# Editing a minibinder against dynein light chain

The starting design was a 64-residue minibinder that laid two helices, and the loop between them, against a largely helical surface of its target, dynein light chain.

Target sequence: MDFLTAYEAIDTDFSGEITSEELEAYCRKHNYEDKFVEKWLRLFDHDNSGTITIEEFCETLGLVPKQEYMEKVQINREKSSGVMDGVKIITEDPDMTDELKEEIVQLARTAQEQFENERDIARYMKSELDAKFDRAWHVIVGRFQYGSFCTHEVGRLFHFYVVRNAILVWKTPDY

Starting binder sequence: PSRMERREEAQRRRLFRIADQLNELIEAPPGFFPPEERRAALRRMAARLPPRFRKEFERRFLNQ

The predicted pose of the binder on its target:
């Protein structure tokens, strides 16, 4: 059983989080020793939250979550309220307003509902951002976390993960 | 030490600790985390280290 399959077997409600209670229940069902729970938590629960998110698990092991699994997780995270639920912020300009972040996240969700291809998602998002918030926006869409560094207008840089893609948007002056 | 050097030392400490803890999962049931999965994870960690720490990591965790 590989690491991702093991994580999915424990996260039966597709919350994208494993609590210590879920891990204990899994271990009891399969007759694993209690010290296995402790070792899991030591390895993956870096902030002592008592939960292990799929993002922490994958970042620790250098893995990418399965697309099918993340789609189920996203559906369940969206059932809880809030546009920003299920968003992992990678980088943001601290001057960016919450309203703009929420609009960009909602646009990203809409784009991923309509398009599978990363280039089509990026094209759609750029077109909408340019139309609504003036030119010139730039969009990168990728399935994996990546580094970036760019010159941008104040309050106009946002790098986040939602649904199944890491999405980077930024704005520069229209020369 | 510079801010960059402190960041690199922190990454070293983090990845060596994770590698030790991953090996402690050897008591996991057979086939739960097969040796090839552990070795692949350790190789990914080695690739993430600054080059000056990589040989020590490989010797300690990947040289059987």
């Amino acid at each position: 059983m590989d690491f991702l399959t093991a994580y999915e077997a424990i996260d039966t409600d597709f919350s994208g989080e494993i609590t210590s209670e879920e891990l204990e229940a899994y271990c009891r069902k399969h007759n694993y020793e209690d010290k296995f729970v402790e070792k899991w938590l030591r390895l993956f629960d870096h902030d002592n939250s008592g939960t292990i998110t799929i993002e922490e698990f994958c970042e620790t092991l250098g893995l990418v979550p399965k697309q099918e699994y993340m789609e189920k997780v996203q559906i369940n995270r969206e059932k809880s309220s809030g546009v920003m639920d299920g968003v992992k912020i990678i980088t943001e300009d601290p001057d960016m307003t919450d309203e703009l972040k929420e609009e960009i996240v909602q646009l990203a969700r809409t784009a991923q509902e309509q398009f599978e291809n990363e280039r089509d998602i990026a094209r759609y998002m750029k077109s909408e951002l340019d139309a609504k918030f003036d030119r010139a926006w730039h969009v990168i869409v990728g399935r994996f976390q990546y580094g970036s560094f760019c010159t941008h207008e104040v309050g106009r840089l946002f790098h986040f993960y939602v649904v199944r893609n890491a999405i980077l948007v930024w704005k520069t002056p229209d020369y | 030490p510079s801010r960059m050097e402190r960041r690199e030392e922190a990454q070293r400490r983090r990845l060596f600790r994770i590698a030790d803890q991953l090996n402690e999962l050897i008591e996991a049931p057979p086939g739960f985390f097969p040796p090839e999965e552990r070795r692949a994870a350790l190789r990914r960690m080695a690739a993430r280290l600054p080059p000056r720490f990589r040989k020590e990591f490989e010797r300690r965790f990947l040289n059987q």

Along the binder's first helix, Ile18, Leu22 and Leu25 met a hydrophobic patch that included target Phe3, Phe36 and Leu43, while Arg14 and Glu24 formed salt bridges with target Glu59 and Arg42, respectively. The binder's loop set Phe32 and Phe33 among aromatic side chains near the target's N-terminus. From its second helix, Glu37 lay against target Asp2 and Phe3, and Arg44 and Arg48 reached the target's stretch from Glu59 to Leu63.

All structures and outcomes here were computed, and none was checked by experiment. Each trial edited the best design so far, called the baseline, and was compared with it.

## Trial 1: R12K

R12K left predicted affinity about the same, and the edit was not kept. Neither arginine nor lysine made a lasting contact with the target from this position in the first helix, and the swap preserved the positive charge.

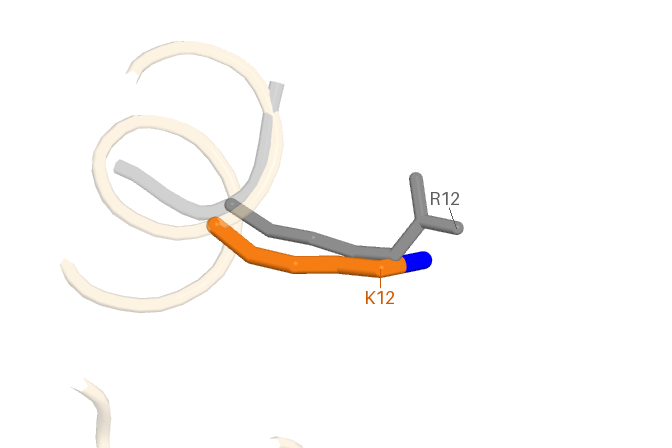
R12K, with the old side chain gray and the new one orange; target residues, blue in close-ups, are too distant to appear here. Here and below, any dashes link polar atoms that lie close in one sampled model; the discussion ignores those that don't recur across predictions.

## Trial 2: R6L and P29Y

With R6L and P29Y together, the modelled interaction became much stronger, and both edits entered the baseline. Position 6, in the first helix, had no stable target contact before or after. In the loop, Pro29 had rested on target Tyr32, whereas Tyr29 lay against target Phe36 and Lys39 and hydrogen-bonded to the Phe36 backbone.

The first helix also gained packing: Leu22 with target Leu43, Leu25 with target Trp40, and Ala28 with target Lys39. Replacing a rigid proline may have let the loop and helix settle differently. That made P29Y the likelier contributor, although neither edit was tried alone.

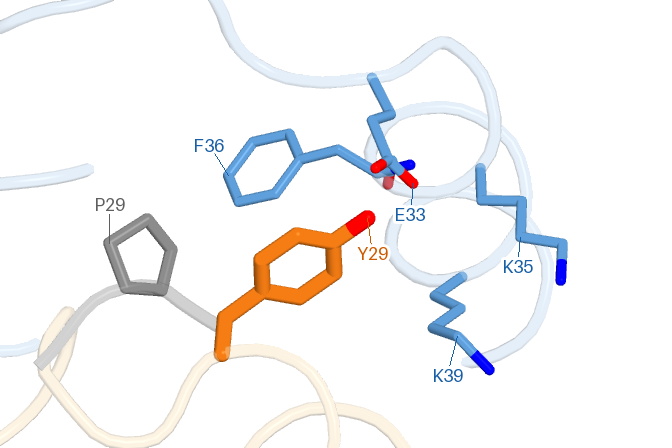
P29Y beside target Glu33, Lys35, Phe36 and Lys39, with the old binder laid onto the new pose.

## Trial 3: F33M and R44G

The pair F33M and R44G lowered computed binding, so the baseline stood. In the loop, Phe33 had touched target Asp2, Phe3 and Ala6; methionine kept Asp2 and Phe3 but exchanged Ala6 for Met1. In the second helix, Arg44 had hydrogen-bonded to the backbone of target Leu61 and Gly62 and leaned on Gly62 and Leu63, all of which glycine gave up.

Hydrogen bonds from binder Phe32 and Glu37 to the target's N-terminal backbone also disappeared. The missing ring, the missing arginine or glycine's tendency to loosen a helix could each have contributed.

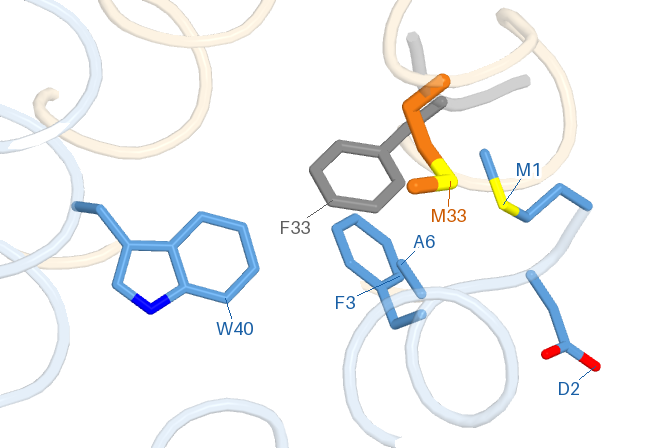
F33M with target Met1, Asp2, Phe3, Ala6 and Trp40.

## Trial 4: A41F

A41F weakened the modelled interaction and was set aside. Ala41, in the second helix, had sat against target Phe3, while the phenylalanine reached target Leu61 instead. Binder Ile18 gained contact with target Leu43, but Leu25 lost target Trp40, and Ala28 and Tyr29 lost target Lys39. The larger ring may have shifted the binder enough to disturb packing elsewhere.

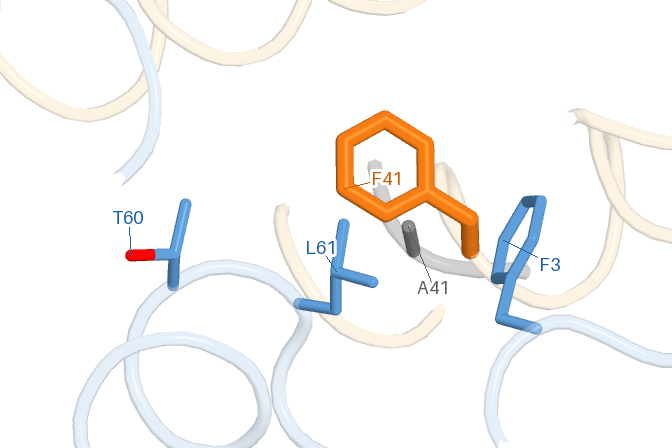
A41F near target Phe3, Thr60 and Leu61.

## Trial 5: F32Y

After F32Y, predicted affinity was higher, and this design became the baseline. The loop's Phe32 had made a backbone-to-backbone hydrogen bond with target Met1 and nestled among target Ala6, Tyr32, Phe36 and Trp40. Tyrosine kept all of these except Trp40, added packing against target Met1 and Tyr26, and hydrogen-bonded to Tyr26. Elsewhere, binder Tyr29 lost contact with target Lys39.

Tyrosine is phenylalanine with a hydroxyl added. The gain plausibly came from giving that hydroxyl a polar partner while the ring stayed in its aromatic surroundings.

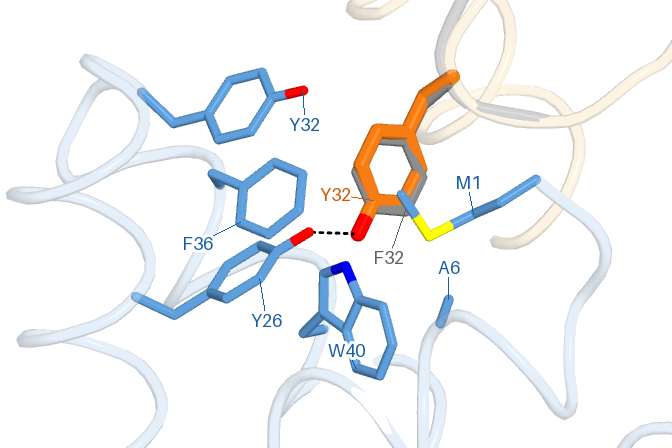
F32Y among target Met1, Ala6, Tyr26, Tyr32, Phe36 and Trp40.

## Trial 6: E37M

E37M sent computed binding sharply down and was rejected. Glu37, in the second helix, had lain against target Asp2 and Phe3 and hydrogen-bonded to the Phe3 backbone. With methionine, the binder could not be placed reliably, so its contacts could not be interpreted.

Removing a negative charge beside target Asp2 might have looked helpful. However, a carboxylate is a good acceptor for a backbone NH group and methionine is a poor one, so the glutamate may have been anchoring the target's N-terminus.

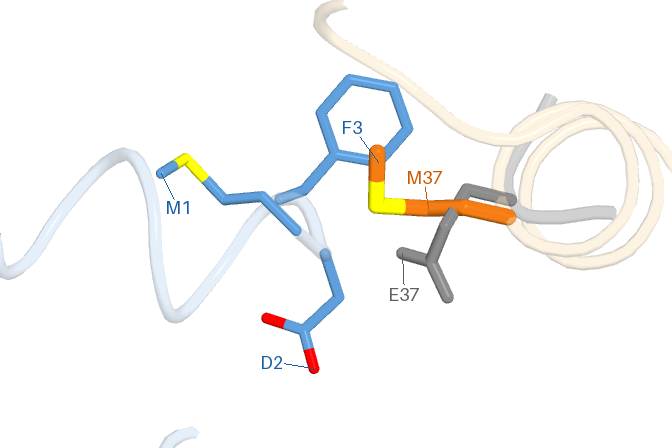
E37M with target Met1, Asp2 and Phe3.

## Trial 7: I18N

I18N made little difference to the modelled interaction, and isoleucine stayed. Both side chains touched target Thr60 from the first helix. Binder Arg17 gained a hydrogen bond to the backbone of target Arg42, while binder Glu24 lost its salt bridge to that residue. These changes may have offset each other, and position 18 did not appear to require a hydrophobic side chain.

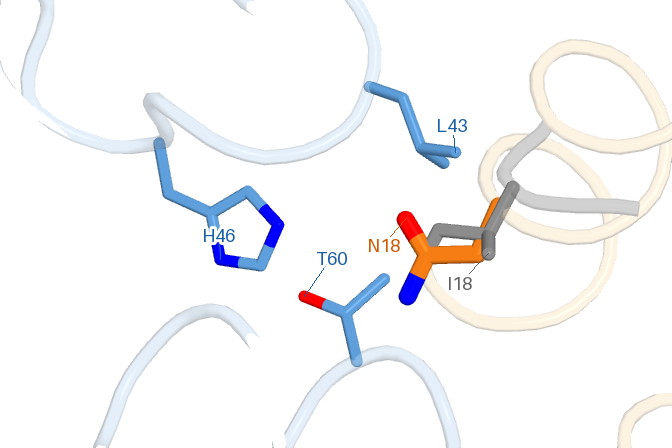
I18N near target Leu43, His46 and Thr60.

## Trial 8: R38I

With R38I, predicted affinity was much lower, and the baseline was retained. Arg38, in the second helix, had only grazed target Phe3, whereas isoleucine packed against it. Binder Leu25 gained contact with target Phe36, and binder Tyr29 moved from target Tyr32 to Glu33. Meanwhile, binder Glu24 lost its salt bridge to target Arg42, and binder Tyr32 lost its packing against target Met1.

The new hydrophobic contact thus came with a wider rearrangement, which may have cost more than it supplied.

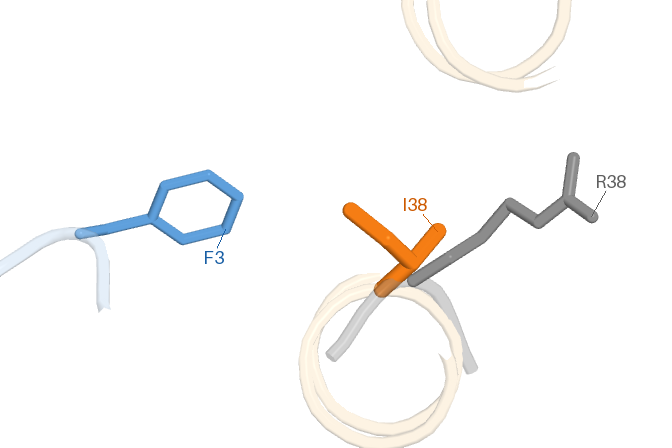
R38I beside target Phe3, with the old binder laid onto the new pose.

## Trial 9: R14K and P51S

Combining R14K with P51S left computed binding essentially level, and neither was carried forward. In the first helix, Lys14 preserved the salt bridge that arginine had made with target Glu59, suggesting that either positive side chain could serve. Position 51, in the third helix, had no persistent target contact as proline or serine.

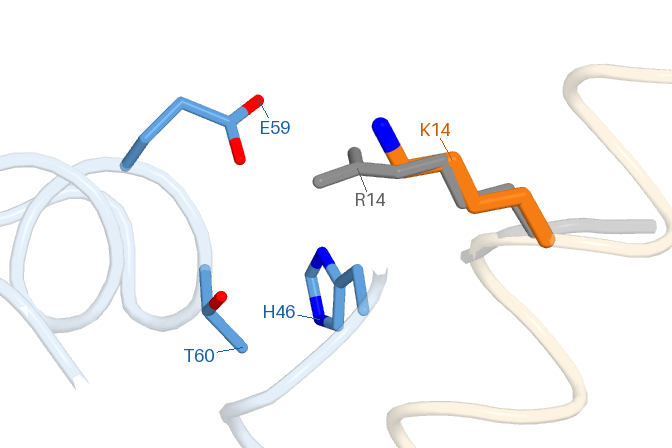
R14K with target His46, Glu59 and Thr60.

## Trial 10: E24L and Y32F

E24L and Y32F together made the modelled interaction weaker and were dropped. In the first helix, Glu24 had formed a salt bridge with target Arg42; leucine merely brushed target Lys39. Returning binder position 32 to phenylalanine preserved much of the aromatic packing, but the hydrogen bonds to target Tyr26 and Met1 were lost.

Because Y32F reversed the edit from trial 5, it probably accounted for some of the decline. The share due to E24L could not be separated.

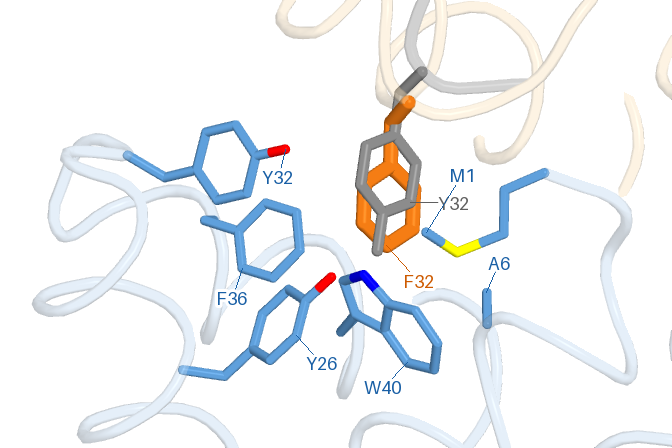
Y32F among target Met1, Ala6, Tyr26, Tyr32, Phe36 and Trp40.

## Trial 11: E37M and R48Y

When E37M was paired with R48Y, predicted affinity fell steeply, and the baseline held. Both edits lay in the second helix. Glu37 had hydrogen-bonded to the backbone of target Phe3, while Arg48 had formed a salt bridge with target Glu59 and hydrogen bonds to the backbone of Glu59 and Thr60.

Again, no trustworthy bound arrangement emerged. E37M alone had already produced a large loss, so this trial showed only that R48Y did not rescue it.

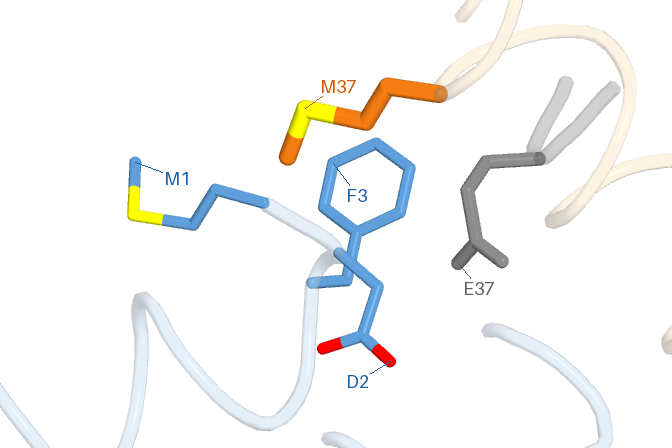
E37M in the paired variant, beside target Met1, Asp2 and Phe3.

## Trial 12: E24F

E24F greatly weakened the modelled interaction and was discarded. The salt bridge to target Arg42 gave way to a ring resting on target Lys39. Binder Leu22 lost target Phe3 and Leu43, and binder Ala28 lost target Lys39, although new contacts formed with target Glu33 and Phe36. A bulky, neutral ring seemed a poor substitute for a carboxylate facing positive side chains, and it may also have displaced the first helix.

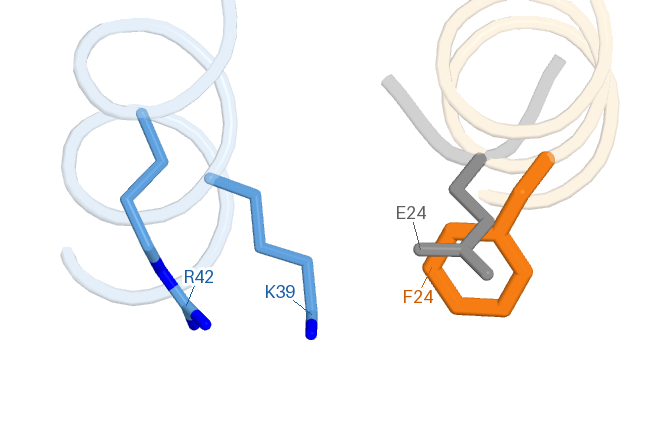
E24F near target Lys39 and Arg42.

## Trial 13: Y29Q

Y29Q raised computed binding and was adopted into the baseline. Glutamine kept the loop's contacts with target Tyr32 and Phe36, though it lacked tyrosine's hydrogen bond to the Phe36 backbone. Nearby, binder Glu24, Leu25 and Ala28 gained packing against target Lys39, Phe36 and Lys35, respectively. Binder Leu22, Phe33 and Ala41 lost their respective contacts with target Leu61, Asp2 and Phe3.

The slimmer, flexible side chain may have let the end of the first helix sit closer to the target, outweighing the lost hydrogen bond.

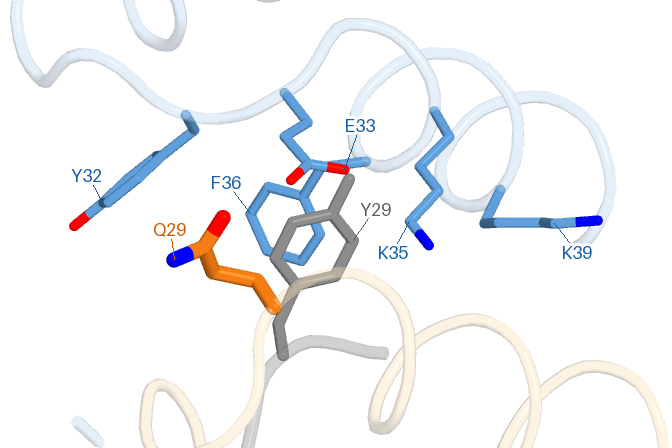
Y29Q with target Tyr32, Glu33, Lys35, Phe36 and Lys39.

## Trial 14: Q29I

Q29I gave lower predicted affinity, so glutamine remained. Isoleucine still touched target Phe36 but no longer reached target Tyr32. Binder Ala28 and Phe33 both lost target Phe36, while Phe33 regained target Asp2. Isoleucine branches close to the backbone, and that shape may have suited this loop less well than the longer, polar glutamine.

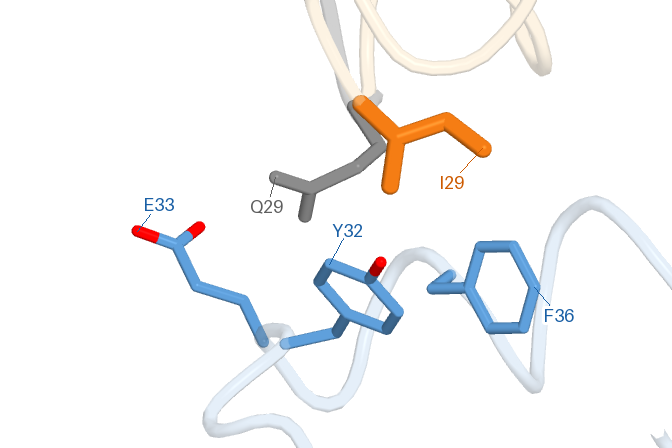
Q29I beside target Tyr32, Glu33 and Phe36.

## Trial 15: L25A

Following L25A, computed binding dropped a long way, and the edit was not retained. From the first helix, Leu25 had reached target Phe36, Lys39, Trp40 and Phe44; alanine made only glancing contact with Lys39. Binder Ala28, Tyr32 and Phe33 also came away from target Phe36. The leucine apparently both filled an aromatic pocket and supported the packing around it.

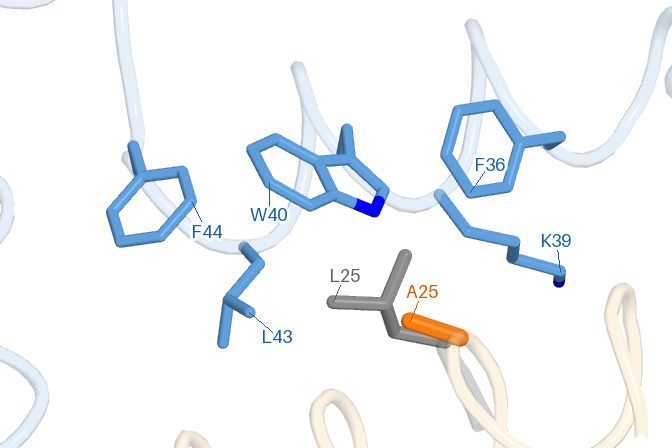
L25A with target Phe36, Lys39, Trp40, Leu43 and Phe44.

## Trial 16: E24R

E24R left the modelled interaction far weaker, and glutamate was kept. In this baseline, Glu24 had formed salt bridges with target Lys39 and Arg42, whereas arginine scarcely reached Lys39. Binder Leu25 and Ala28 lost target Phe36, and Ala28 also lost target Lys35. New contacts from binder Leu22 to target Leu61 and from binder Gln29 to target Trp40 did not compensate. Reversing the charge probably turned attraction into repulsion.

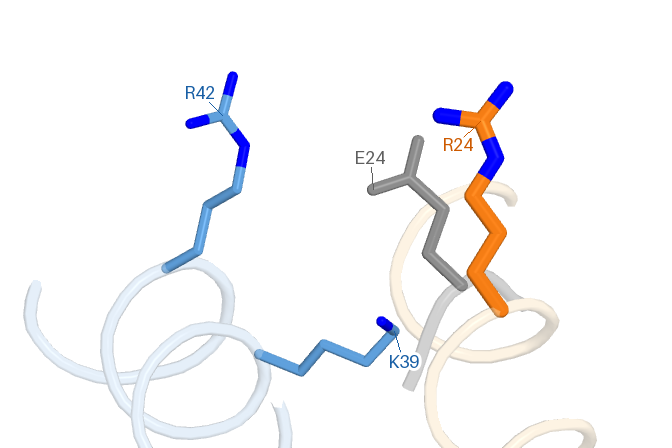
E24R beside target Lys39 and Arg42.

## Trial 17: A47K

With A47K, predicted affinity hardly moved, and the baseline was unchanged. Neither residue engaged the target consistently from this position in the second helix, so the added charge presumably faced solvent.

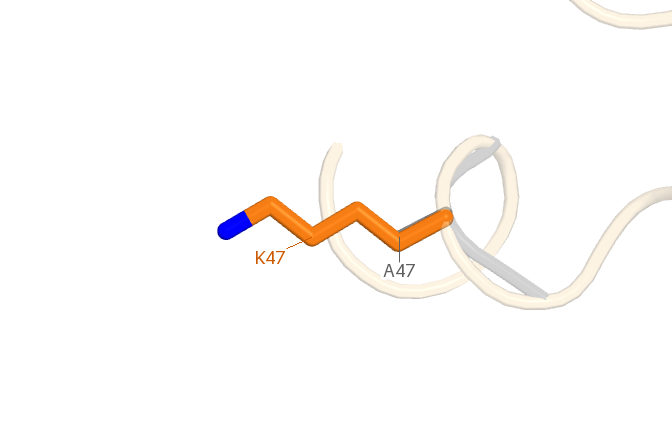
A47K, with no target residue close enough to be drawn.

## The final design

The best design came from trial 13 and differed from the start by R6L, P29Q and F32Y. Its predicted affinity was much higher than the starting design's, and its interface was modelled with confidence.

Final binder sequence: PSRMELREEAQRRRLFRIADQLNELIEAQPGYFPPEERRAALRRMAARLPPRFRKEFERRFLNQ

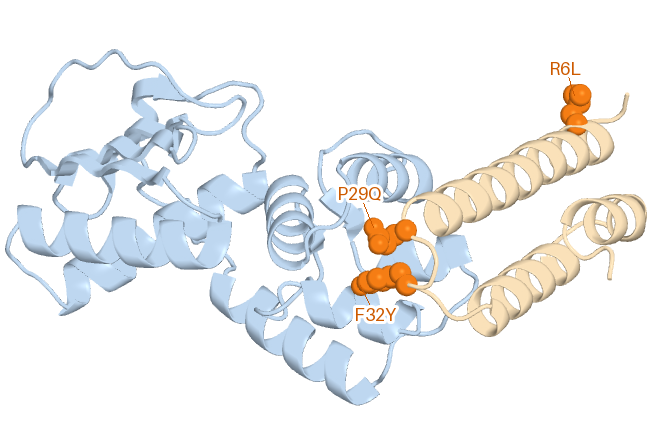
The whole final complex, with the target pale blue, the binder pale orange and the side chains that differ from the start as orange spheres.

## What this target wants from a binder

The predictions favored a hydrophobic center with polar anchors around it. At the center, binder position 25 needed a side chain such as leucine, large enough to reach target Phe36, Trp40 and Phe44. In the binder's loop, tyrosine was preferred at 32, where it hydrogen-bonded to target Tyr26, and glutamine was the best residue tried at 29. Glutamate was favored at binder position 24, facing target Lys39 and Arg42, and at 37, beside the backbone of target Phe3.

Binder Phe33, Arg44 and Arg48 also belonged to the interface, but they were changed only in paired edits, so their individual importance remained uncertain. Lysine was tolerated at binder positions 12, 14 and 47, as were asparagine at 18 and serine at 51.

Within the binder, the predictions argued against shrinking Leu25 to alanine, making Glu24 aromatic or positive, and replacing Glu37 with methionine. They also disfavored isoleucine at 29 or 38 and phenylalanine at 41, even though each of those side chains found a hydrophobic partner on the target.